# Editing an antibody Fv against protein adenylyltransferase

The target, protein adenylyltransferase: MENLTKEIILEEIEKNKQTLKKLGVKTLTLFGSFARDEQKKSSDIDFLVEFEEGRGLFDDYMGALHFLEELFNKKIDLVKPHLVKNALKPYILEGVKYDTKI

The starting Fv, numbered sequentially along each chain: VH: EVQLVQSGAEVKKPGSSVKVSCKASGGTFSSSAFSWVRQAPGQGLEWMGGISPKLGTTNYAQKFQGRVTITADESTSTAYMELSSLRSEDTAVYYCARHPGPFFIWIESWGQGTLVTVSS VL: NFMLTQPHSVSESPGKTVTISCTRSRGNIGIYEVYWYQQRPGSAPTTVIYRDDERPSGVPDRFSGSIDSSSNSASLTISGLKTEDEADYYCQSADPSYNTLVFGGGTKLTVL

Computed backbone of the complex, before any changes:
Amino acid sequence: MENLTKEIILEEIEKNKQTLKKLGVKTLTLFGSFARDEQKKSSDIDFLVEFEEGRGLFDDYMGALHFLEELFNKKIDLVKPHLVKNALKPYILEGVKYDTKI
Amino acid sequence: EVQLVQSGAEVKKPGSSVKVSCKASGGTFSSSAFSWVRQAPGQGLEWMGGISPKLGTTNYAQKFQGRVTITADESTSTAYMELSSLRSEDTAVYYCARHPGPFFIWIESWGQGTLVTVSS
Amino acid sequence: NFMLTQPHSVSESPGKTVTISCTRSRGNIGIYEVYWYQQRPGSAPTTVIYRDDERPSGVPDRFSGSIDSSSNSASLTISGLKTEDEADYYCQSADPSYNTLVFGGGTKLTVL
């Protein structure tokens, strides 16, 4: 079983950009334990997601979520920025994270 | 202070439709999202759907997809919910709800509720 | 897509403290905001807690909210219980999969 790291996650996202683009994904940002190299075997992978204008409703969101879960064989927190707690926004947006434009 | 005033109670027959109105005052209508939440007798709160005029979006809970239509009239600051093909289990109080911004995140203000009774 | 689970009912005596739990089935509750609504019999709901632990103007300071990341749950705590606190209480969060709201099933608080 492969040990996932932020480098592997970002590489796999790059390989699969076309699929994510078809799902309406504009930006995918890795944050949380994987971004900080503090992940455990049980850790979920945390992404912020932004969709293209007019995209990102149920089919797009669930499609992206299922695709990422299949790709990494792990639970994914796929978070739209406006749903993040206001108190956490500075830490997530200005903390350790890796943006990927699709 | 935002106030939401809903249309009055209605008695309907199975198979018919109902349209409930919700007039908003005391705020900027177009910058807020509006939701509809229903509550059957003795039951909990159930989100039906909502509209965000600023985002140009309308979302429906899967349970109501195809039977509910939510619209807004900015000129009258009024939101509407229409539920079709009514059944007896649609008997409930229907609340309109105003969100503080254009996203469906939390409810700042609730309307007084509209009782819709579906009986033969 | 997730559920919020609340106890069906709780009861406590006037002057005492009660805590109502709200457990999130999927996703880290520490990332998402939790909101609480009070519904007295025959009345529309009103917001008593927003953003996990903040009180709207007019809500007494004996109402408080908290998050426990280890149990993936939120709690509404009411101290100094009064008979007027007898109501149904609902927790709520936004659902990113639908741009929708998810309510907990509700908790009936009885003040004996």

All structures and binding changes described here are computational predictions, and none is confirmed by measurement.

## Trial 1: light-chain D95I

True or false: light-chain D95I changes predicted binding very little. False; it deteriorates.

Light-chain Asp95, in CDR-L3, only grazes target Leu83, and with isoleucine there the antibody cannot be placed reliably on the target. So faint a contact does not explain the loss. The parent sequence, meaning the best design so far, remains the starting Fv.

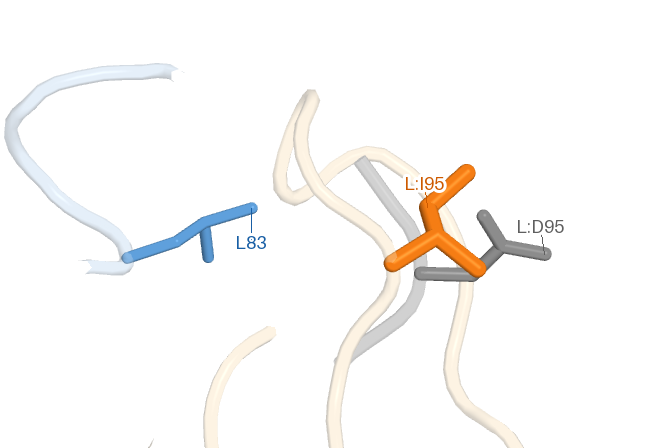
Light-chain D95I laid onto the parent's pose, with the old side chain gray, the new one orange and target Leu83 blue. These views use one predicted model apiece and draw its polar contacts as dashes; some don't hold up in repeat predictions, and the text doesn't count them.

## Trial 2: light-chain Y32A

True or false: light-chain Y32A is expected to cost the antibody some binding. True, predicted binding drops, and the edit is discarded.

Light-chain Tyr32, in CDR-L1, rests against target Val79 and Leu83 and makes a backbone hydrogen bond to target Lys85. The alanine variant has no dependable modelled pose. A methyl group is probably too short to cover this hydrophobic patch.

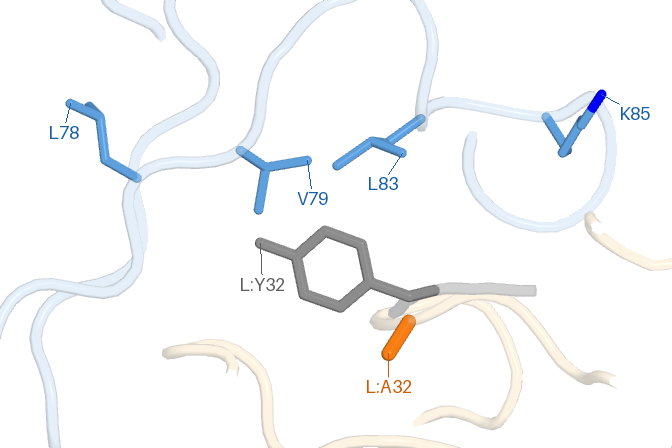
Light-chain Y32A with target Leu78, Val79, Leu83 and Lys85.

## Trial 3: light-chain D52N

Is the light-chain D52N variant predicted to bind more strongly? No, it appears to bind more weakly.

Light-chain Asp52, in CDR-L2, forms a salt bridge with target Lys85. Asparagine has nearly the same shape but no charge, and the variant's placement is uncertain. The charge seems to be what matters, and aspartate stays.

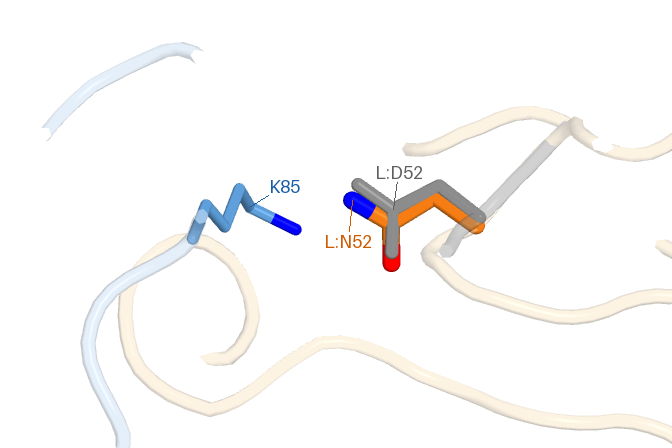
Light-chain D52N laid onto the parent's pose, beside target Lys85.

## Trial 4: light-chain N99Q

True or false: with light-chain N99Q, predicted binding falls below that of the parent sequence. True, and the edit is dropped.

Light-chain Asn99, in CDR-L3, hydrogen-bonds to target Lys80. Glutamine carries the same amide one carbon farther out, which may spoil the geometry, though the modelled complex is too uncertain to show this.

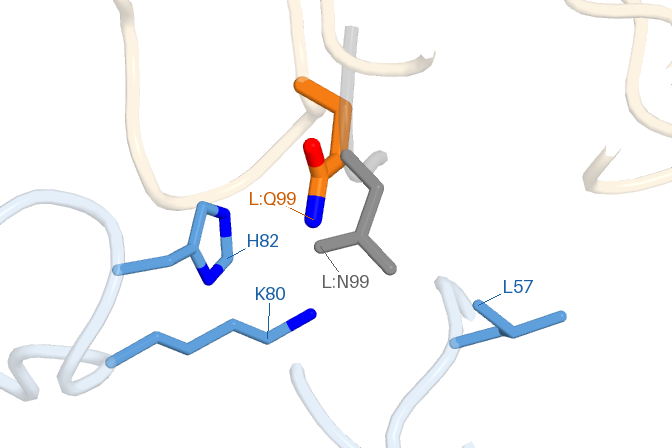
Light-chain N99Q with target Leu57, Lys80 and His82.

## Trial 5: light-chain N99D

Which is predicted to bind more tightly, the light-chain N99D variant or the parent sequence? The variant.

The hydrogen bond from light-chain Asn99 to target Lys80 becomes a salt bridge, and the aspartate also packs against that lysine. Keeping asparagine's length while adding a complementary charge likely explains the gain. N99D joins the parent sequence.

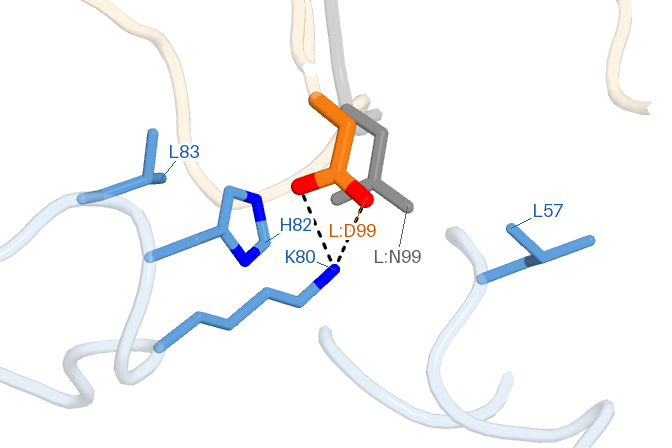
Light-chain N99D with target Leu57, Lys80, His82 and Leu83.

## Trial 6: light-chain G30V and P96W

True or false: light-chain G30V and P96W together leave predicted binding much as it is. False; it deteriorates sharply, and neither is kept.

Light-chain Gly30 brushes target Lys85 and Leu88, while light-chain Pro96 sits against target Tyr61 and makes a backbone hydrogen bond to target Lys80. No convincing pose emerges for the variant. Both edits add bulk and alter backbone preferences, so either could be responsible.

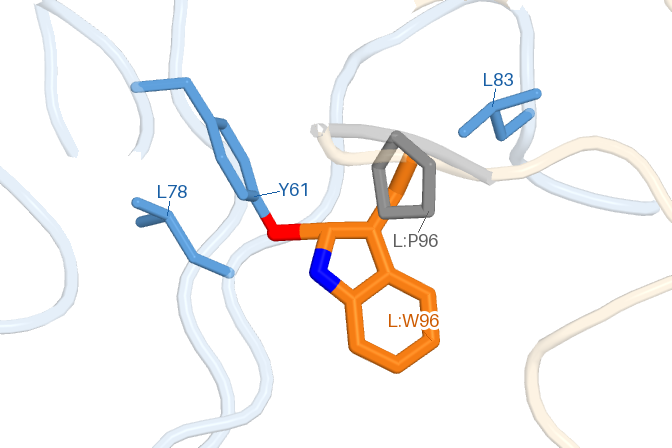
Light-chain P96W with target Tyr61, Leu78 and Leu83.

## Trial 7: heavy-chain F103E and light-chain D99T

True or false: heavy-chain F103E with light-chain D99T would cost some predicted binding. True, a great deal is lost, and both are discarded.

Heavy-chain Phe103, in CDR-H3, leans on target His82, and light-chain Asp99 pairs with target Lys80. The edits remove both the aromatic ring and the lysine's charged partner, leaving the complex poorly defined. Their separate costs are unknown.

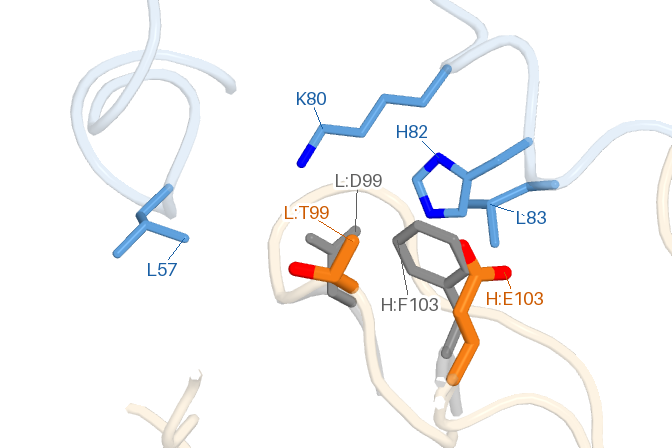
Light-chain D99T and heavy-chain F103E with target Leu57, Lys80, His82 and Leu83.

## Trial 8: light-chain I31Q and Y32N

Is the variant with light-chain I31Q and Y32N predicted to bind more strongly? No, it appears far weaker, so the parent sequence stands.

Light-chain Ile31 packs against target Asp77 and Val79, and light-chain Tyr32 against target Val79 and Leu83. Both make backbone hydrogen bonds to target Lys85. The variant cannot be positioned with confidence. Two polar amides may suit this largely greasy surface poorly, but neither can be blamed alone.

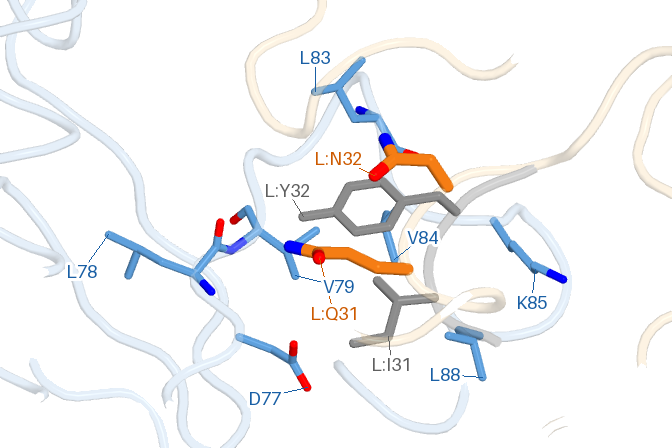
Light-chain I31Q and Y32N laid onto the parent's pose, with target residues including Asp77, Val79, Leu83 and Lys85.

## Trial 9: light-chain I29Y

True or false: with light-chain I29Y, the antibody is no longer expected to bind as well as the parent sequence. False; predicted binding is about the same.

Light-chain Ile29 scarcely reaches target Lys85, whereas the tyrosine makes a backbone hydrogen bond to it. That bond needs no particular side chain, which may be why the ring brings no advantage. Isoleucine stays.

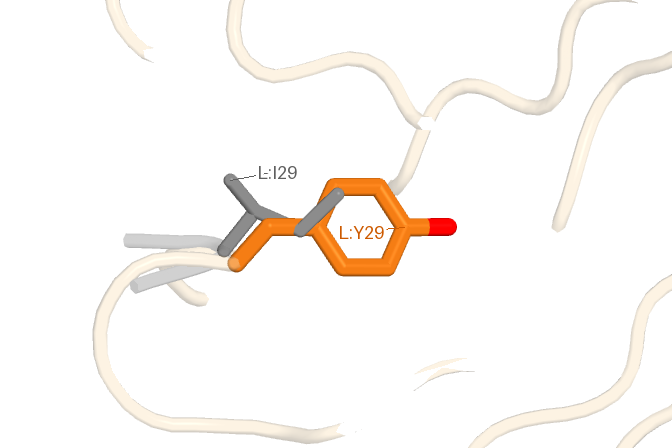
Light-chain I29Y, with no target residue close enough to draw.

## Trial 10: light-chain P96L

Compare the light-chain P96L variant with the parent sequence: which has the tighter predicted binding? The parent sequence, by a wide margin, so it is retained.

Light-chain Pro96 touches target Tyr61 and bonds through its backbone to target Lys80. With leucine, no trustworthy pose is found. Proline's compact, rigid ring may hold CDR-L3 in a shape that fits the target.

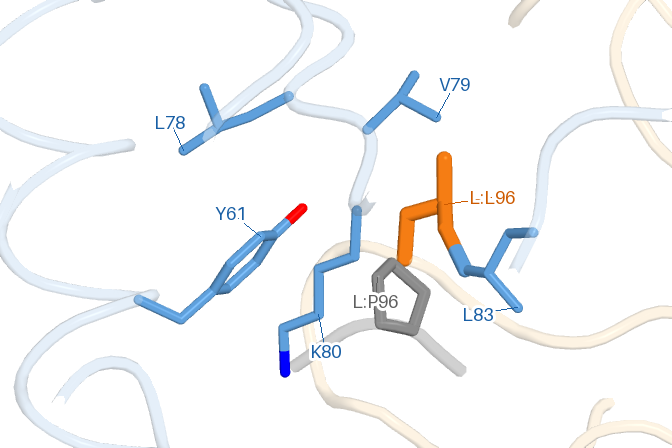
Light-chain P96L with target Tyr61, Leu78, Val79, Lys80 and Leu83.

## Trial 11: light-chain D52T

True or false: light-chain D52T makes little difference to computed binding. False; it weakens, and the edit is dropped.

Threonine still lies against target Lys85 but cannot form the aspartate's salt bridge. Elsewhere, light-chain Ser97 loses its contact with target Met62. Together with D52N, this points to a need for negative charge opposite the lysine.

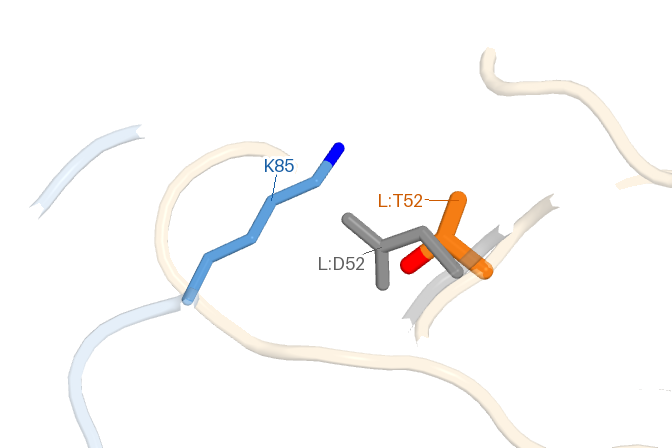
Light-chain D52T beside target Lys85.

## Trial 12: light-chain T100G

True or false: light-chain T100G is expected to sacrifice some binding. False; the predicted gain is large.

Neither threonine nor glycine at this CDR-L3 position makes a lasting contact with the target. Two framework residues do come into play: heavy-chain Gln62 meets target Phe58, and light-chain Phe2 meets target Tyr61. Meanwhile, light-chain Ile31 loses its packing against target Asp77.

The effect is presumably indirect, with glycine's backbone freedom perhaps letting the Fv settle against the target helix. T100G joins the parent sequence.

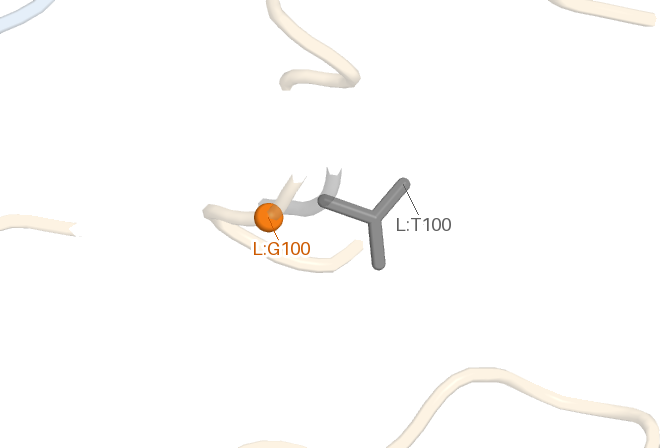
Light-chain T100G, with no target residue near enough to show.

## Trial 13: light-chain P96L

With light-chain Gly100 in place, is light-chain P96L predicted to strengthen binding? No, it appears far weaker, and proline stays.

Leucine keeps the contact with target Tyr61 and the backbone bond to target Lys80, and also reaches target Leu83. Light-chain Tyr32 gains packing against target Val79. However, light-chain Phe2 no longer packs against target Tyr61, nor light-chain Ser97 against target Phe58. The larger residue may gain local contact at the expense of the wider fit.

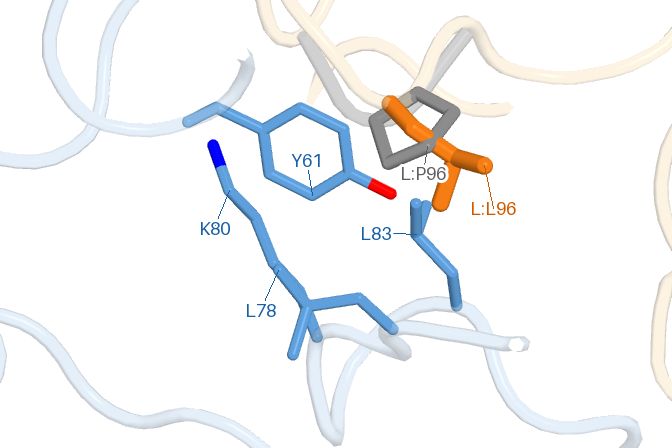
Light-chain P96L with target Tyr61, Leu78, Lys80 and Leu83.

## Trial 14: light-chain Y32Q

True or false: with light-chain Y32Q, predicted binding no longer matches that of the parent sequence. False; it is about as good, though the edit is not adopted.

Glutamine rests on target Leu83 as the tyrosine does. New packing joins heavy-chain Ile105 to target Leu83, light-chain Ile31 to target Asp77 and light-chain Pro96 to target Lys80. In exchange, light-chain Phe2 leaves target Tyr61 and light-chain Ile31 leaves target Val84. Set beside Y32A, made in an earlier parent, this suggests that reach matters more than aromaticity.

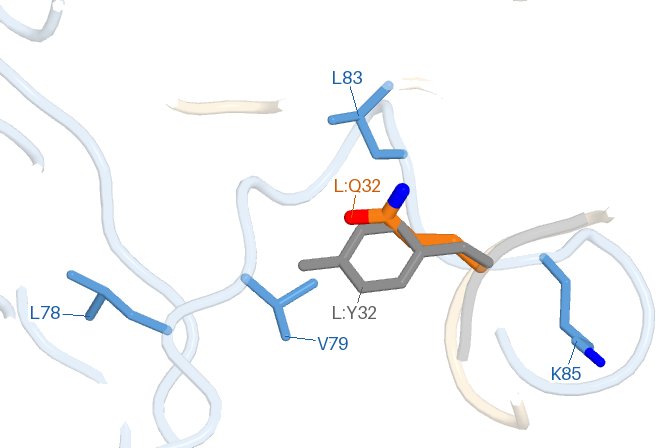
Light-chain Y32Q with target Leu78, Val79, Leu83 and Lys85.

## Trial 15: light-chain N28R

Which is modelled to bind more tightly, the light-chain N28R variant or the parent sequence? Neither; they look equivalent, and asparagine stays.

Light-chain Asn28, in CDR-L1, makes a backbone hydrogen bond to target Asp77. Arginine instead packs against that residue and forms salt bridges with target Asp46 and Asp77. The cost of ordering and desolvating a long, charged side chain may cancel the benefit.

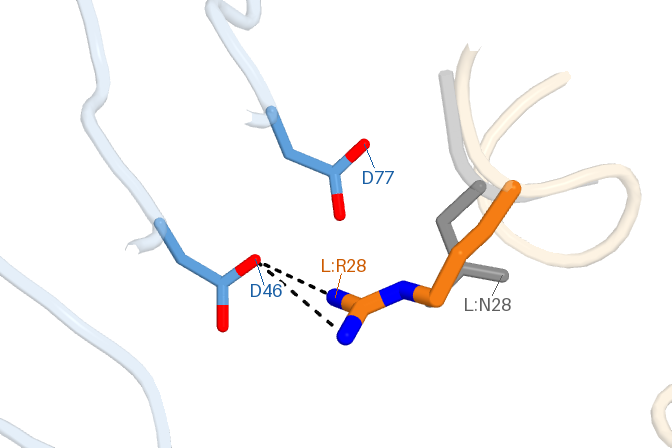
Light-chain N28R with target Asp46 and Asp77.

## Trial 16: light-chain S97M

True or false: light-chain S97M hardly changes predicted binding. False; it declines, and serine is kept.

Both residues pack against target Phe58, Tyr61 and Met62, and both form a hydrogen bond between their backbone and that of target Phe58. The contacts therefore do not explain the difference.

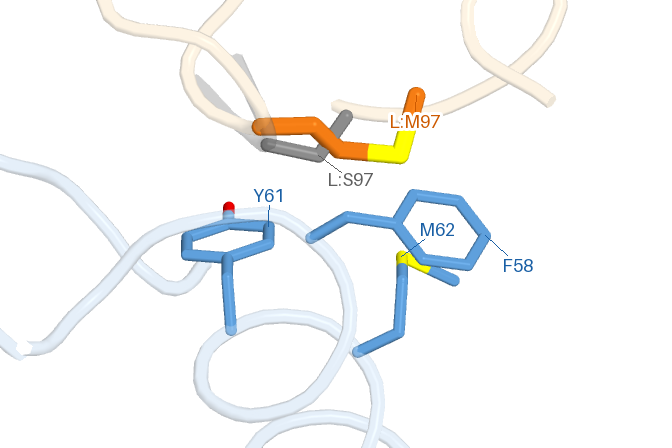
Light-chain S97M with target Phe58, Tyr61 and Met62.

## Trial 17: light-chain R26T and P96Y

True or false: light-chain R26T and P96Y together would reduce predicted binding. True, and heavily, so neither is carried forward.

Light-chain Arg26 lies against target Leu65 and forms a salt bridge with target Glu69, and threonine keeps neither contact. Light-chain Tyr96 preserves the proline's contacts with target Tyr61 and Lys80. Elsewhere, heavy-chain Gln62, light-chain Phe2 and light-chain Ile31 lose target Phe58, Tyr61 and Val84, respectively. The missing salt bridge, a disturbed loop or both could account for the drop.

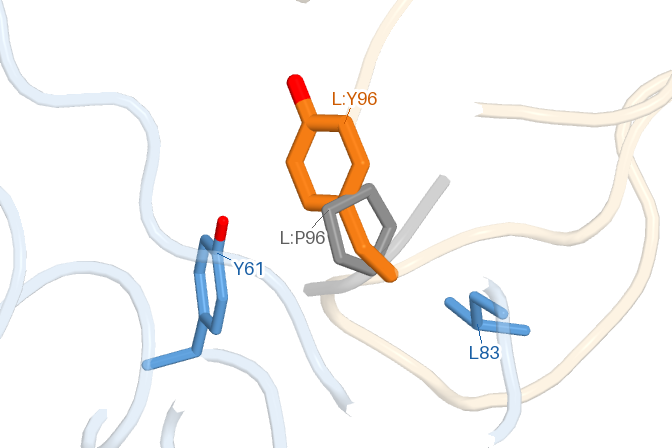
Light-chain P96Y with target Tyr61 and Leu83.

## Trial 18: heavy-chain F103W and W106E

Is the variant with heavy-chain F103W and W106E predicted to bind more strongly? Yes, it appears to, and both edits are kept.

Heavy-chain Trp103 takes over the phenylalanine's contact with target His82, while heavy-chain position 106 has no persistent target contact before or after. Heavy-chain Ile105 now packs against target Leu83, and light-chain Asp99 gains a hydrogen bond to target His82. The broader ring may cover the histidine better, or the glutamate may reposition CDR-H3; this trial cannot separate them.

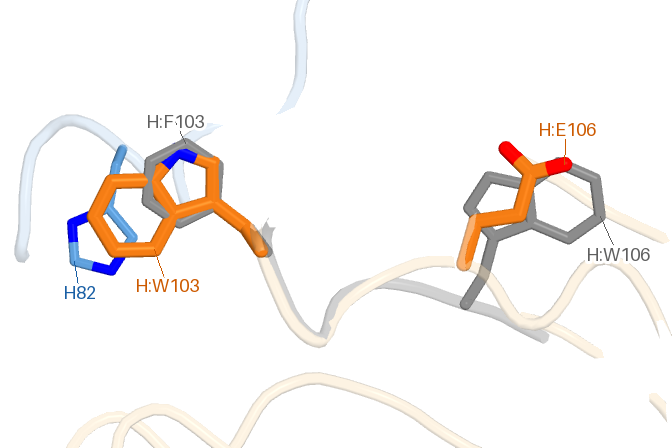
Heavy-chain F103W and W106E with target His82.

## The final design

The best design of the series carries light-chain N99D and T100G with heavy-chain F103W and W106E. It is predicted to bind far better than the starting Fv, with a confidently modelled interface.

Its sequence: VH: EVQLVQSGAEVKKPGSSVKVSCKASGGTFSSSAFSWVRQAPGQGLEWMGGISPKLGTTNYAQKFQGRVTITADESTSTAYMELSSLRSEDTAVYYCARHPGPWFIEIESWGQGTLVTVSS VL: NFMLTQPHSVSESPGKTVTISCTRSRGNIGIYEVYWYQQRPGSAPTTVIYRDDERPSGVPDRFSGSIDSSSNSASLTISGLKTEDEADYYCQSADPSYDGLVFGGGTKLTVL

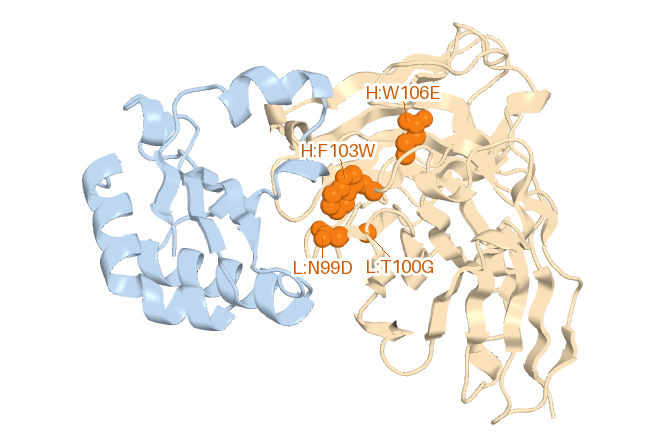
The whole final complex, with the target pale blue, the binder pale orange and the side chains that differ from the start as orange spheres.

## What this target wants from a binder

The predictions favor aspartates at light-chain positions 52 and 99, facing target Lys85 and Lys80. Light-chain Arg26 also pairs with target Glu69, though its contribution is never isolated.

They also favor covering the target's hydrophobic surface. Light-chain Ile31 lies on target Val79 and Val84, with its backbone bonded to target Lys85. Target Leu83 is met by heavy-chain Ile105 and by light-chain position 32, where tyrosine or glutamine serves. An aromatic residue at heavy-chain position 103 appears to suit target His82, with tryptophan favored when accompanied by heavy-chain W106E.

Against the target helix bearing Phe58, Tyr61 and Met62, the predictions prefer compact CDR-L3 residues: light-chain Pro96 and Ser97 in contact, helped indirectly by light-chain Gly100. In the light chain, they argue against bulk at 96 or 97, isoleucine at 95, alanine at 32 and neutral side chains at 52 or 99.